Q: The target is a helix-turn-helix protein from Arsenophonus.

Target sequence: MRRITPEDKQAAARLKKLWNEKKEALSLTQEKAAEELGFNTQGAVSQYLNGKVPLNTDTIIKFAKILHVSPEAIKPELSSLLKYVRETDSDSNTPTQQPEISITNRELALLKLINQLPESEQTSLHESLQEKKRYYDRLFEEIAKAKGLKVG

Starting minibinder sequence: GGGRRRRRRRRLRRRLRRAFRQFIVFRILYFQDFISDLKVLAEDFEEGKITEEEAEKEYDEILQEYQKRMKKLEKSFEKAERKILEEDERQ

The predicted pose of the binder on its target:
């Protein structure tokens, strides 16, 4: 649907390399992969492998699972966040600083992109995004309090 | 027994914390996908490749997909939490 970027092509190239390395050992065909990933046709797998359709987080996770590789092998940019998920509780008094700062910075980057749109479009998008952000931020805070969990 | 009860509480807290970290990380990752898609949309609109009406339609589609993923993520976290609490209660 959306335009393919150079970054999308790079992720697809990594996926295709891993596919070629793993497919024989896993007895994996594009038809089998399409069935396991819930795609309508084998042609959908070919489109991802050849960089014709953008890889998003869910698609990357799905391919990583069937290829028995880490998602970072397809998209290295995931590394810092996924390492945070995998971190053990042995460092329980060390709050994680960077994800909260990164969320704020990315929201600011989104606002800068919105400023490039016509004023009426900017206002509508800005209000909708701010409302959604406040909703999810409140939801996250309520869940953390209710569970006694701390997220740094 | 104090030692057994304390070890059980630490294991429970650790599992809940891991599930919550996964929830937080995927919330960020889905937001990043959303921003990336919006960046491409904004570029196409600025370059005159799509009309304002097309840009609004594409924005609505991108927003709807993001909302769908967030709802699914919330359900997945609630399921993981319930499973962890039920398994702890049985032990």
């Amino acid at each position: 649907m959306r335009r393919i970027t150079p970054e999308d092509k790079q992720a697809a190239a990594r996926l295709k390399k891993l596919w070629n390395e793993k497919k024989e050992a896993l007895s994996l065909t594009q038809e089998k992969a399409a069935e396991e990933l819930g795609f309508n046709t084998q042609g959908a797998v070919s489109q991802y492998l050849n960089g014709k359709v953008p890889l998003n987080t869910d698609t990357i996770i799905k391919f990583a699972k069937i290829l028995h590789v880490s998602p970072e092998a397809i998209k290295p940019e995931l590394s810092s966040l996924l390492k945070y998920v995998r971190e053990t509780d042995s460092d329980s008094n060390t709050p994680t600083q960077q994800p909260e700062i990164s969320i704020t910075n990315r929201e600011l980057a989104l606002l800068k992109l919105i400023n490039q749109l016509p004023e009426s479009e900017q206002t509508s998008l800005h209000e909708s995004l701010q409302e959604k952000k406040r909703y999810y931020d409140r939801l996250f805070e309520e869940i953390a309090k209710a569970k006694g969990l701390k997220v740094g | 027994g104090g030692g057994r009860r304390r070890r059980r509480r630490r294991r429970l807290r650790r599992r809940l914390r891991r599930a919550f970290r996964q929830f937080i990380v995927f919330r960020i990752l889905y937001f990043q996908d959303f921003i990336s898609d919006l960046k491409v949309l904004a570029e196409d609109f600025e370059e005159g490749k799509i009309t304002e009406e097309e840009a609004e339609k594409e924005y609505d589609e991108i927003l709807q997909e993001y909302q769908k993923r967030m709802k699914k993520l919330e359900k997945s976290f609630e399921k993981a939490e319930r499973k962890i609490l039920e398994e702890d209660e049985r032990q």

A: All structures and binding effects here are computed predictions, not experimental measurements.

Q: What is the expected binding outcome of the binder mutation R17L?

A: Probably unchanged binding. The arginine only grazes target S92, and in a shifted pose the leucine only grazes target Y136. The starting design remains the reference for comparison.

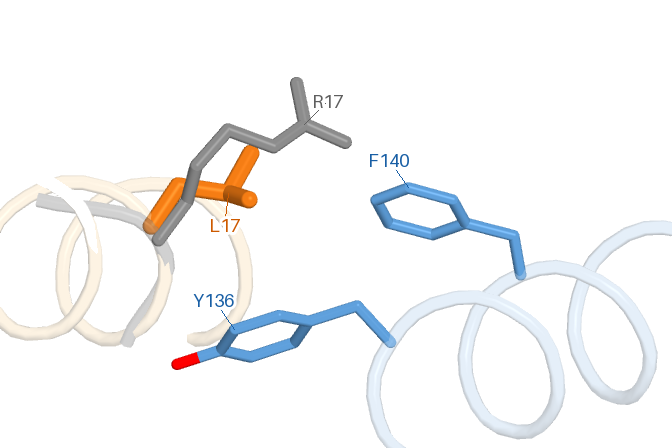
R17L near target Y136 and F140, with the old side chain gray, the new one orange and target residues blue. In every panel, a dashed line is a polar contact in that particular model; only those that persist from model to model count as bonds in the text.

Q: Does L63Q leave binding intact?

A: Yes, it is predicted to be essentially untouched. Neither side chain at this site in binder helix 2 steadily contacts the target. As the pose shifts, binder E58 gains a hydrogen bond to the backbone of target R2, while binder Q22 leaves target V85.

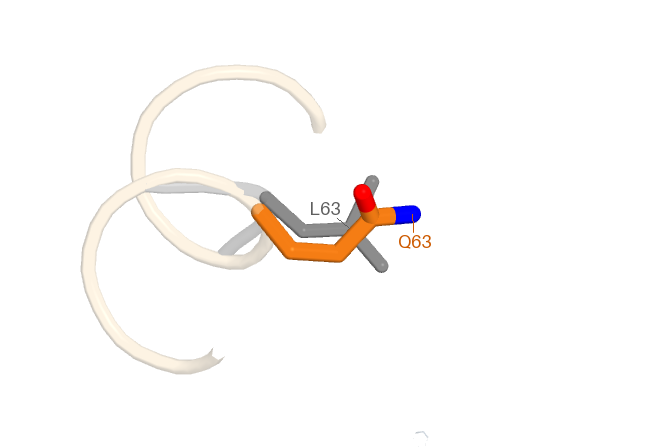
L63Q, with no target residue close enough to draw.

Q: Is Y30L harmful or helpful to the complex?

A: Very harmful, by prediction. In binder helix 1, Y30 rests against target T57 and D58 and hydrogen-bonds to D58. Leucine keeps none of this, and the binder adopts a different pose. The ring's reach and its hydroxyl probably both matter, though this mutation cannot separate them.

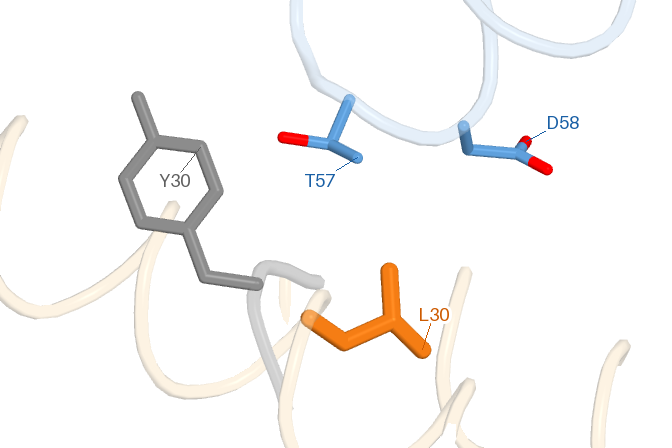
Y30L beside target T57 and D58.

Q: In which direction is E58Q predicted to shift affinity?

A: Upward; affinity likely rises. The glutamate in binder helix 2 has no stable target contact, whereas glutamine brushes target M1 and R2 in a shifted pose. Such light contact does not clearly explain the gain. This design becomes the reference.

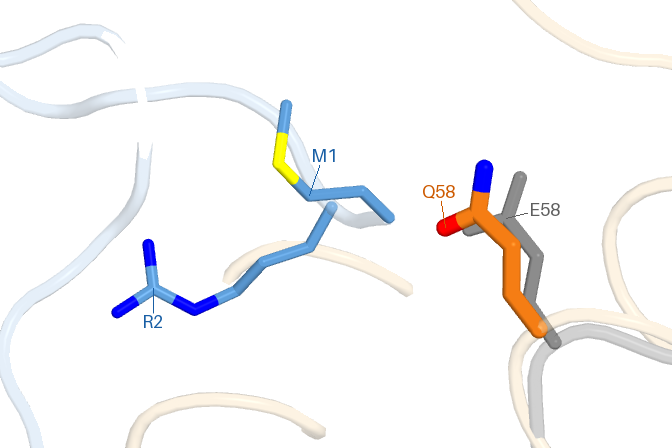
E58Q beside target M1 and R2.

Q: With E58Q in place, what is the expected outcome of R21N?

A: Probably unchanged binding. This helix 1 position trades packing against target Y84 for a hydrogen bond to target T88. Binder L16 and F31 also meet target F140 and L125, respectively, but the reference stays.

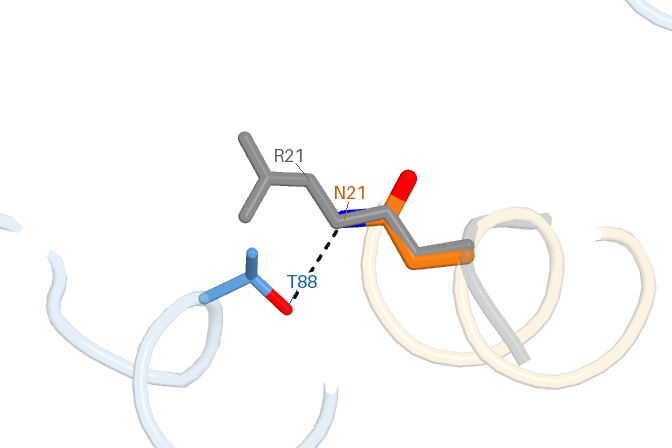
R21N beside target T88.

Q: Does R21E leave binding intact?

A: Yes, modelled binding is about the same. Glutamate gives up the arginine's packing against target Y84 and only skims target Y84, V85 and T88. Since even charge reversal is tolerated, a positive charge seems unnecessary here.

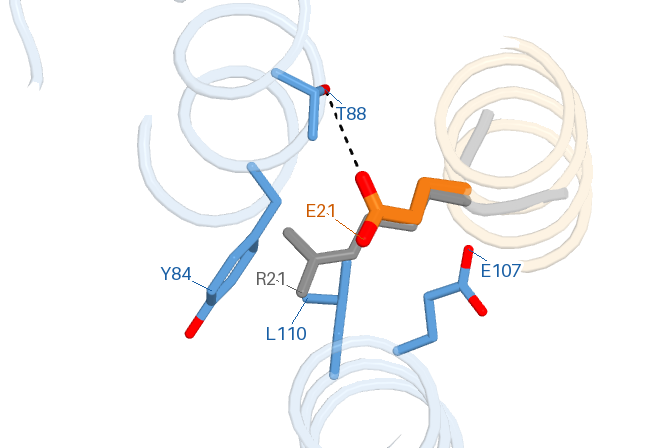
R21E among target Y84, T88, E107 and L110.

Q: Is E81K harmful or helpful?

A: Neither; it is predicted to be roughly neutral. Neither glutamate nor lysine holds a target contact from this helix 2 site. Binder R14 settles against target D89 as the pose shifts, without evident benefit.

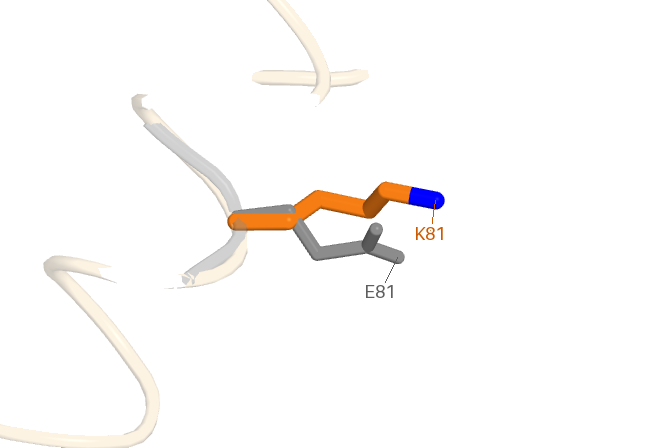
E81K, with no target residue within drawing range.

Q: Which way does E46M move predicted affinity?

A: Neither direction; affinity is likely unchanged. This helix 1 position lacks a lasting target contact before and after, so the hydrophobic methionine apparently finds nothing to bury itself against.

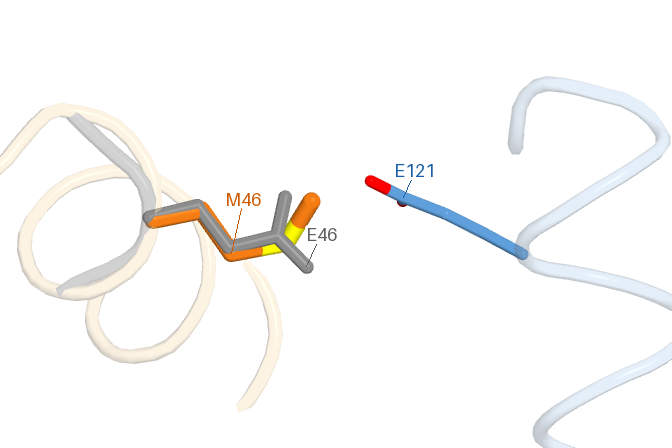
E46M with target E121.

Q: What binding outcome is expected for L29N?

A: Probably greatly diminished binding. In binder helix 1, L29 nestles against target T57 and L81. With asparagine, the binder cannot be placed reliably, so its new contacts are unknown. A plausible reason is that a polar amide is costly to bury and replaces leucine's hydrophobic packing poorly.

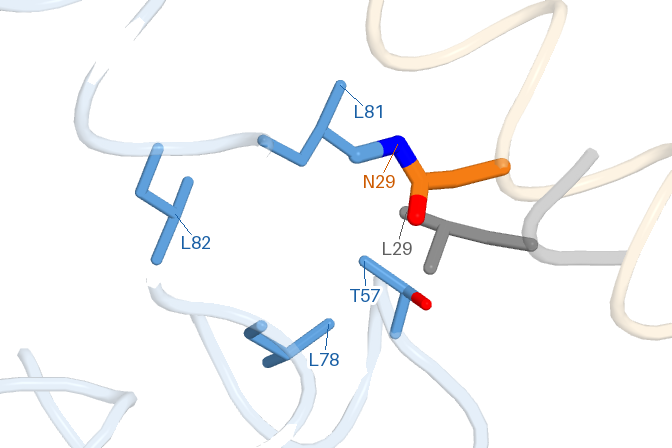
L29N with target T57, L78, L81 and L82.

Q: Does V40T leave binding intact?

A: No, it is predicted to impair binding. Both side chains reach from helix 1 to target R2, R3 and T5, and binder R14 even gains contact with target D89, so the contacts alone do not explain the loss. Threonine replaces a methyl with a hydroxyl, which may sit poorly against the nonpolar parts of those neighbours.

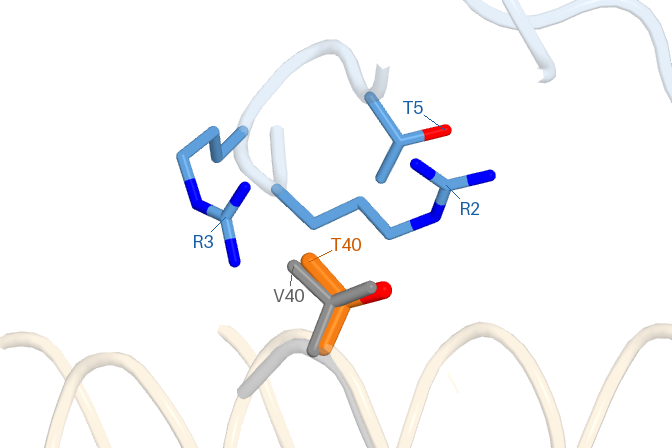
V40T beside target R2, R3 and T5.

Q: Is I35R harmful or helpful to the complex?

A: Neither, according to the prediction. Although position 35 lies in helix 1 between interface residues, neither isoleucine nor arginine engages the target consistently, which may be why so large a chemical change is tolerated.

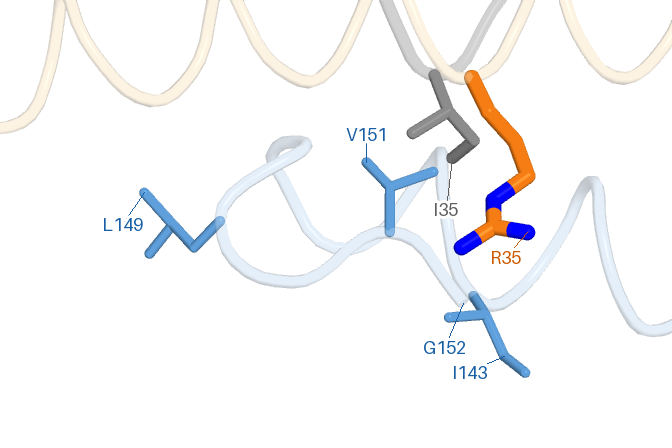
I35R with target I143, L149, V151 and G152.

Q: In which direction should E61N shift affinity?

A: Neither; affinity likely stays level. The helix 2 glutamate has only a glancing contact with target M1, which asparagine loses. Binder R21 and V25 also slip off target Y84, suggesting that this packing is dispensable.

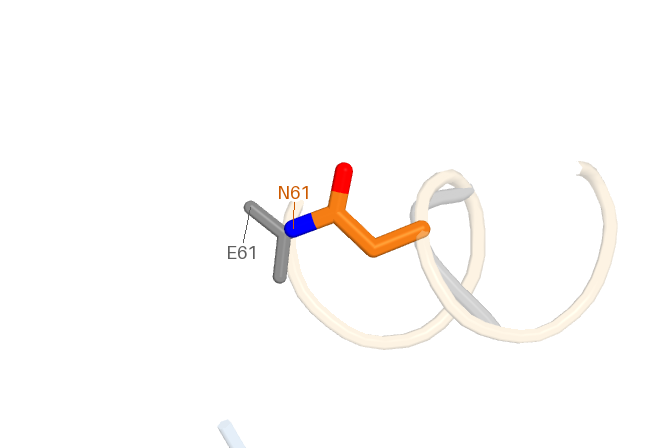
E61N, with no target residue near enough to show.

Q: What is the expected binding outcome of V25I?

A: Probably unchanged binding. From helix 1, valine sits against target L81, Y84 and V85. Isoleucine keeps these and reaches target L111 too. This hydrophobic patch seems to accept either branched side chain without rewarding the extra carbon.

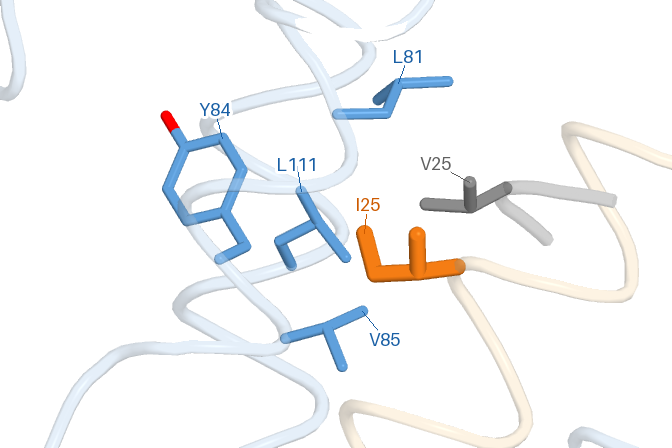
V25I among target L81, Y84, V85 and L111.

Q: Does F20M leave binding intact?

A: Yes, computed binding is essentially untouched. The helix 1 phenylalanine only brushes target L129, and methionine finds no steady partner, so there seems little to lose. Elsewhere, binder R18 comes to rest against target D89.

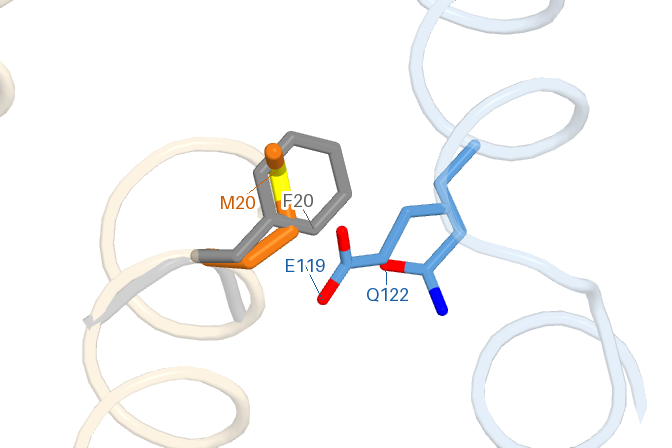
F20M with target E119 and Q122.

Q: Is F20H harmful or helpful?

A: Neither; the prediction is roughly neutral. Histidine replaces the faint contact with target L129 with packing and a hydrogen bond to target E119, as its polar ring allows. The binder takes a different pose, however, so this is not simply a bond added to the existing interface.

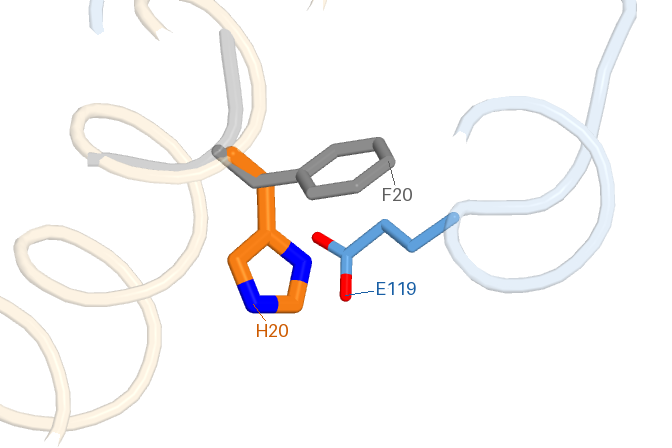
F20H beside target E119.

Q: Which way is R21I predicted to shift affinity?

A: Upward; affinity likely rises. Arginine leans on target Y84, while isoleucine lightly touches target Y84, T88 and R106. In the shifted pose, binder L29 gains target L82 and binder V25 loses target Y84. Asparagine and glutamate are neutral here, so removing arginine is not enough. A branched hydrophobic side chain may help the helix seat better. This design, which also carries E58Q, becomes the reference.

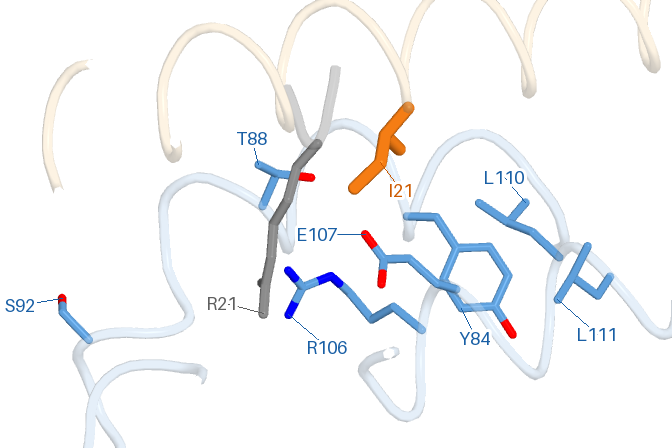
R21I among target residues including Y84, T88 and R106.

Q: What outcome is expected from D33E?

A: Probably unchanged binding. The helix 1 aspartate lies against target N56 and hydrogen-bonds to both the backbone and side chain of target T57. Glutamate preserves all this and adds packing with T57, so either carboxylate seems to serve. Meanwhile, binder L29 and R69 lose their packing against target T57 and D58, respectively.

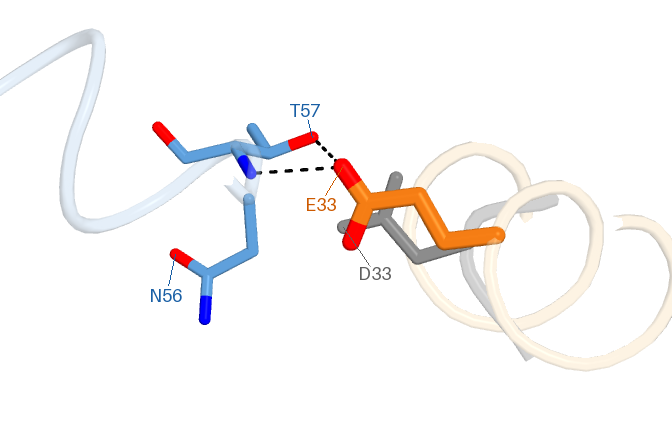
D33E beside target N56 and T57.

Q: Does E81M leave binding intact?

A: Yes, predicted binding is about the same. In the current reference, binder E81 rests against target Y135, and methionine loses that contact. As with E81K, the side chain here appears to matter little.

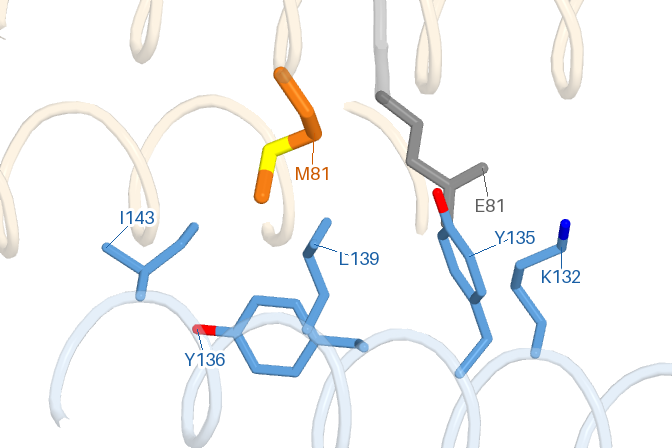
E81M with target K132, Y135, Y136, L139 and I143.

Q: Which design is best overall?

A: The one carrying E58Q and R21I. It is predicted to bind far better than the starting design, and its interface is modelled with confidence.

Final sequence: GGGRRRRRRRRLRRRLRRAFIQFIVFRILYFQDFISDLKVLAEDFEEGKITEEEAEKQYDEILQEYQKRMKKLEKSFEKAERKILEEDERQ

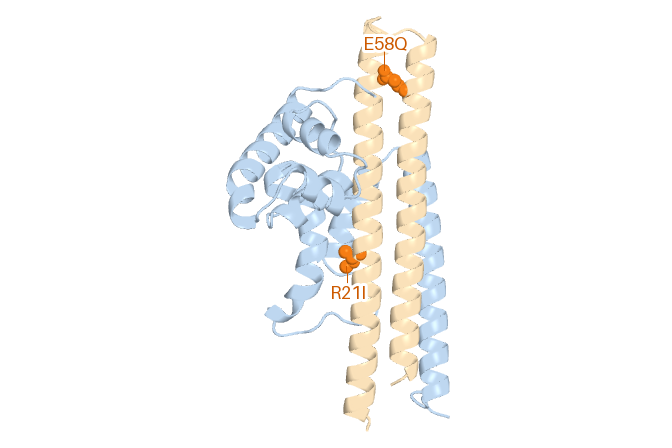
The final complex, with the target pale blue, the binder pale orange and the side chains changed by R21I and E58Q as orange spheres.

Q: What does this target want from a binder?

A: The predictions favor a helix that lays hydrophobic side chains, binder V25, F26, I28 and L29, across the patch formed by target I61, L81, L82 and V85. Beside it, they favor tyrosine at binder position 30 to hydrogen-bond with target D58, and accept aspartate or glutamate at 33 to engage target T57. Further along, nonpolar valine at 40 suits target R2, R3 and T5. Isoleucine at 21 and glutamine at 58 are favored too, though their contacts only partly suggest why.

Salt bridges surround this core in the model: binder D37 with target R2, binder E43 and D44 with target R3, and binder R69 with target D58. Binder L12, L16 and F77 also cover the area around target Y136 and F140. No mutation tests these positions directly.

The predictions argue against polar replacements for binder L29 or V40, and against trading Y30 for a side chain without its ring and hydroxyl. They also give little reason to chase extra contacts for their own sake, since new hydrogen bonds from binder positions 20 and 21 leave expected binding unchanged.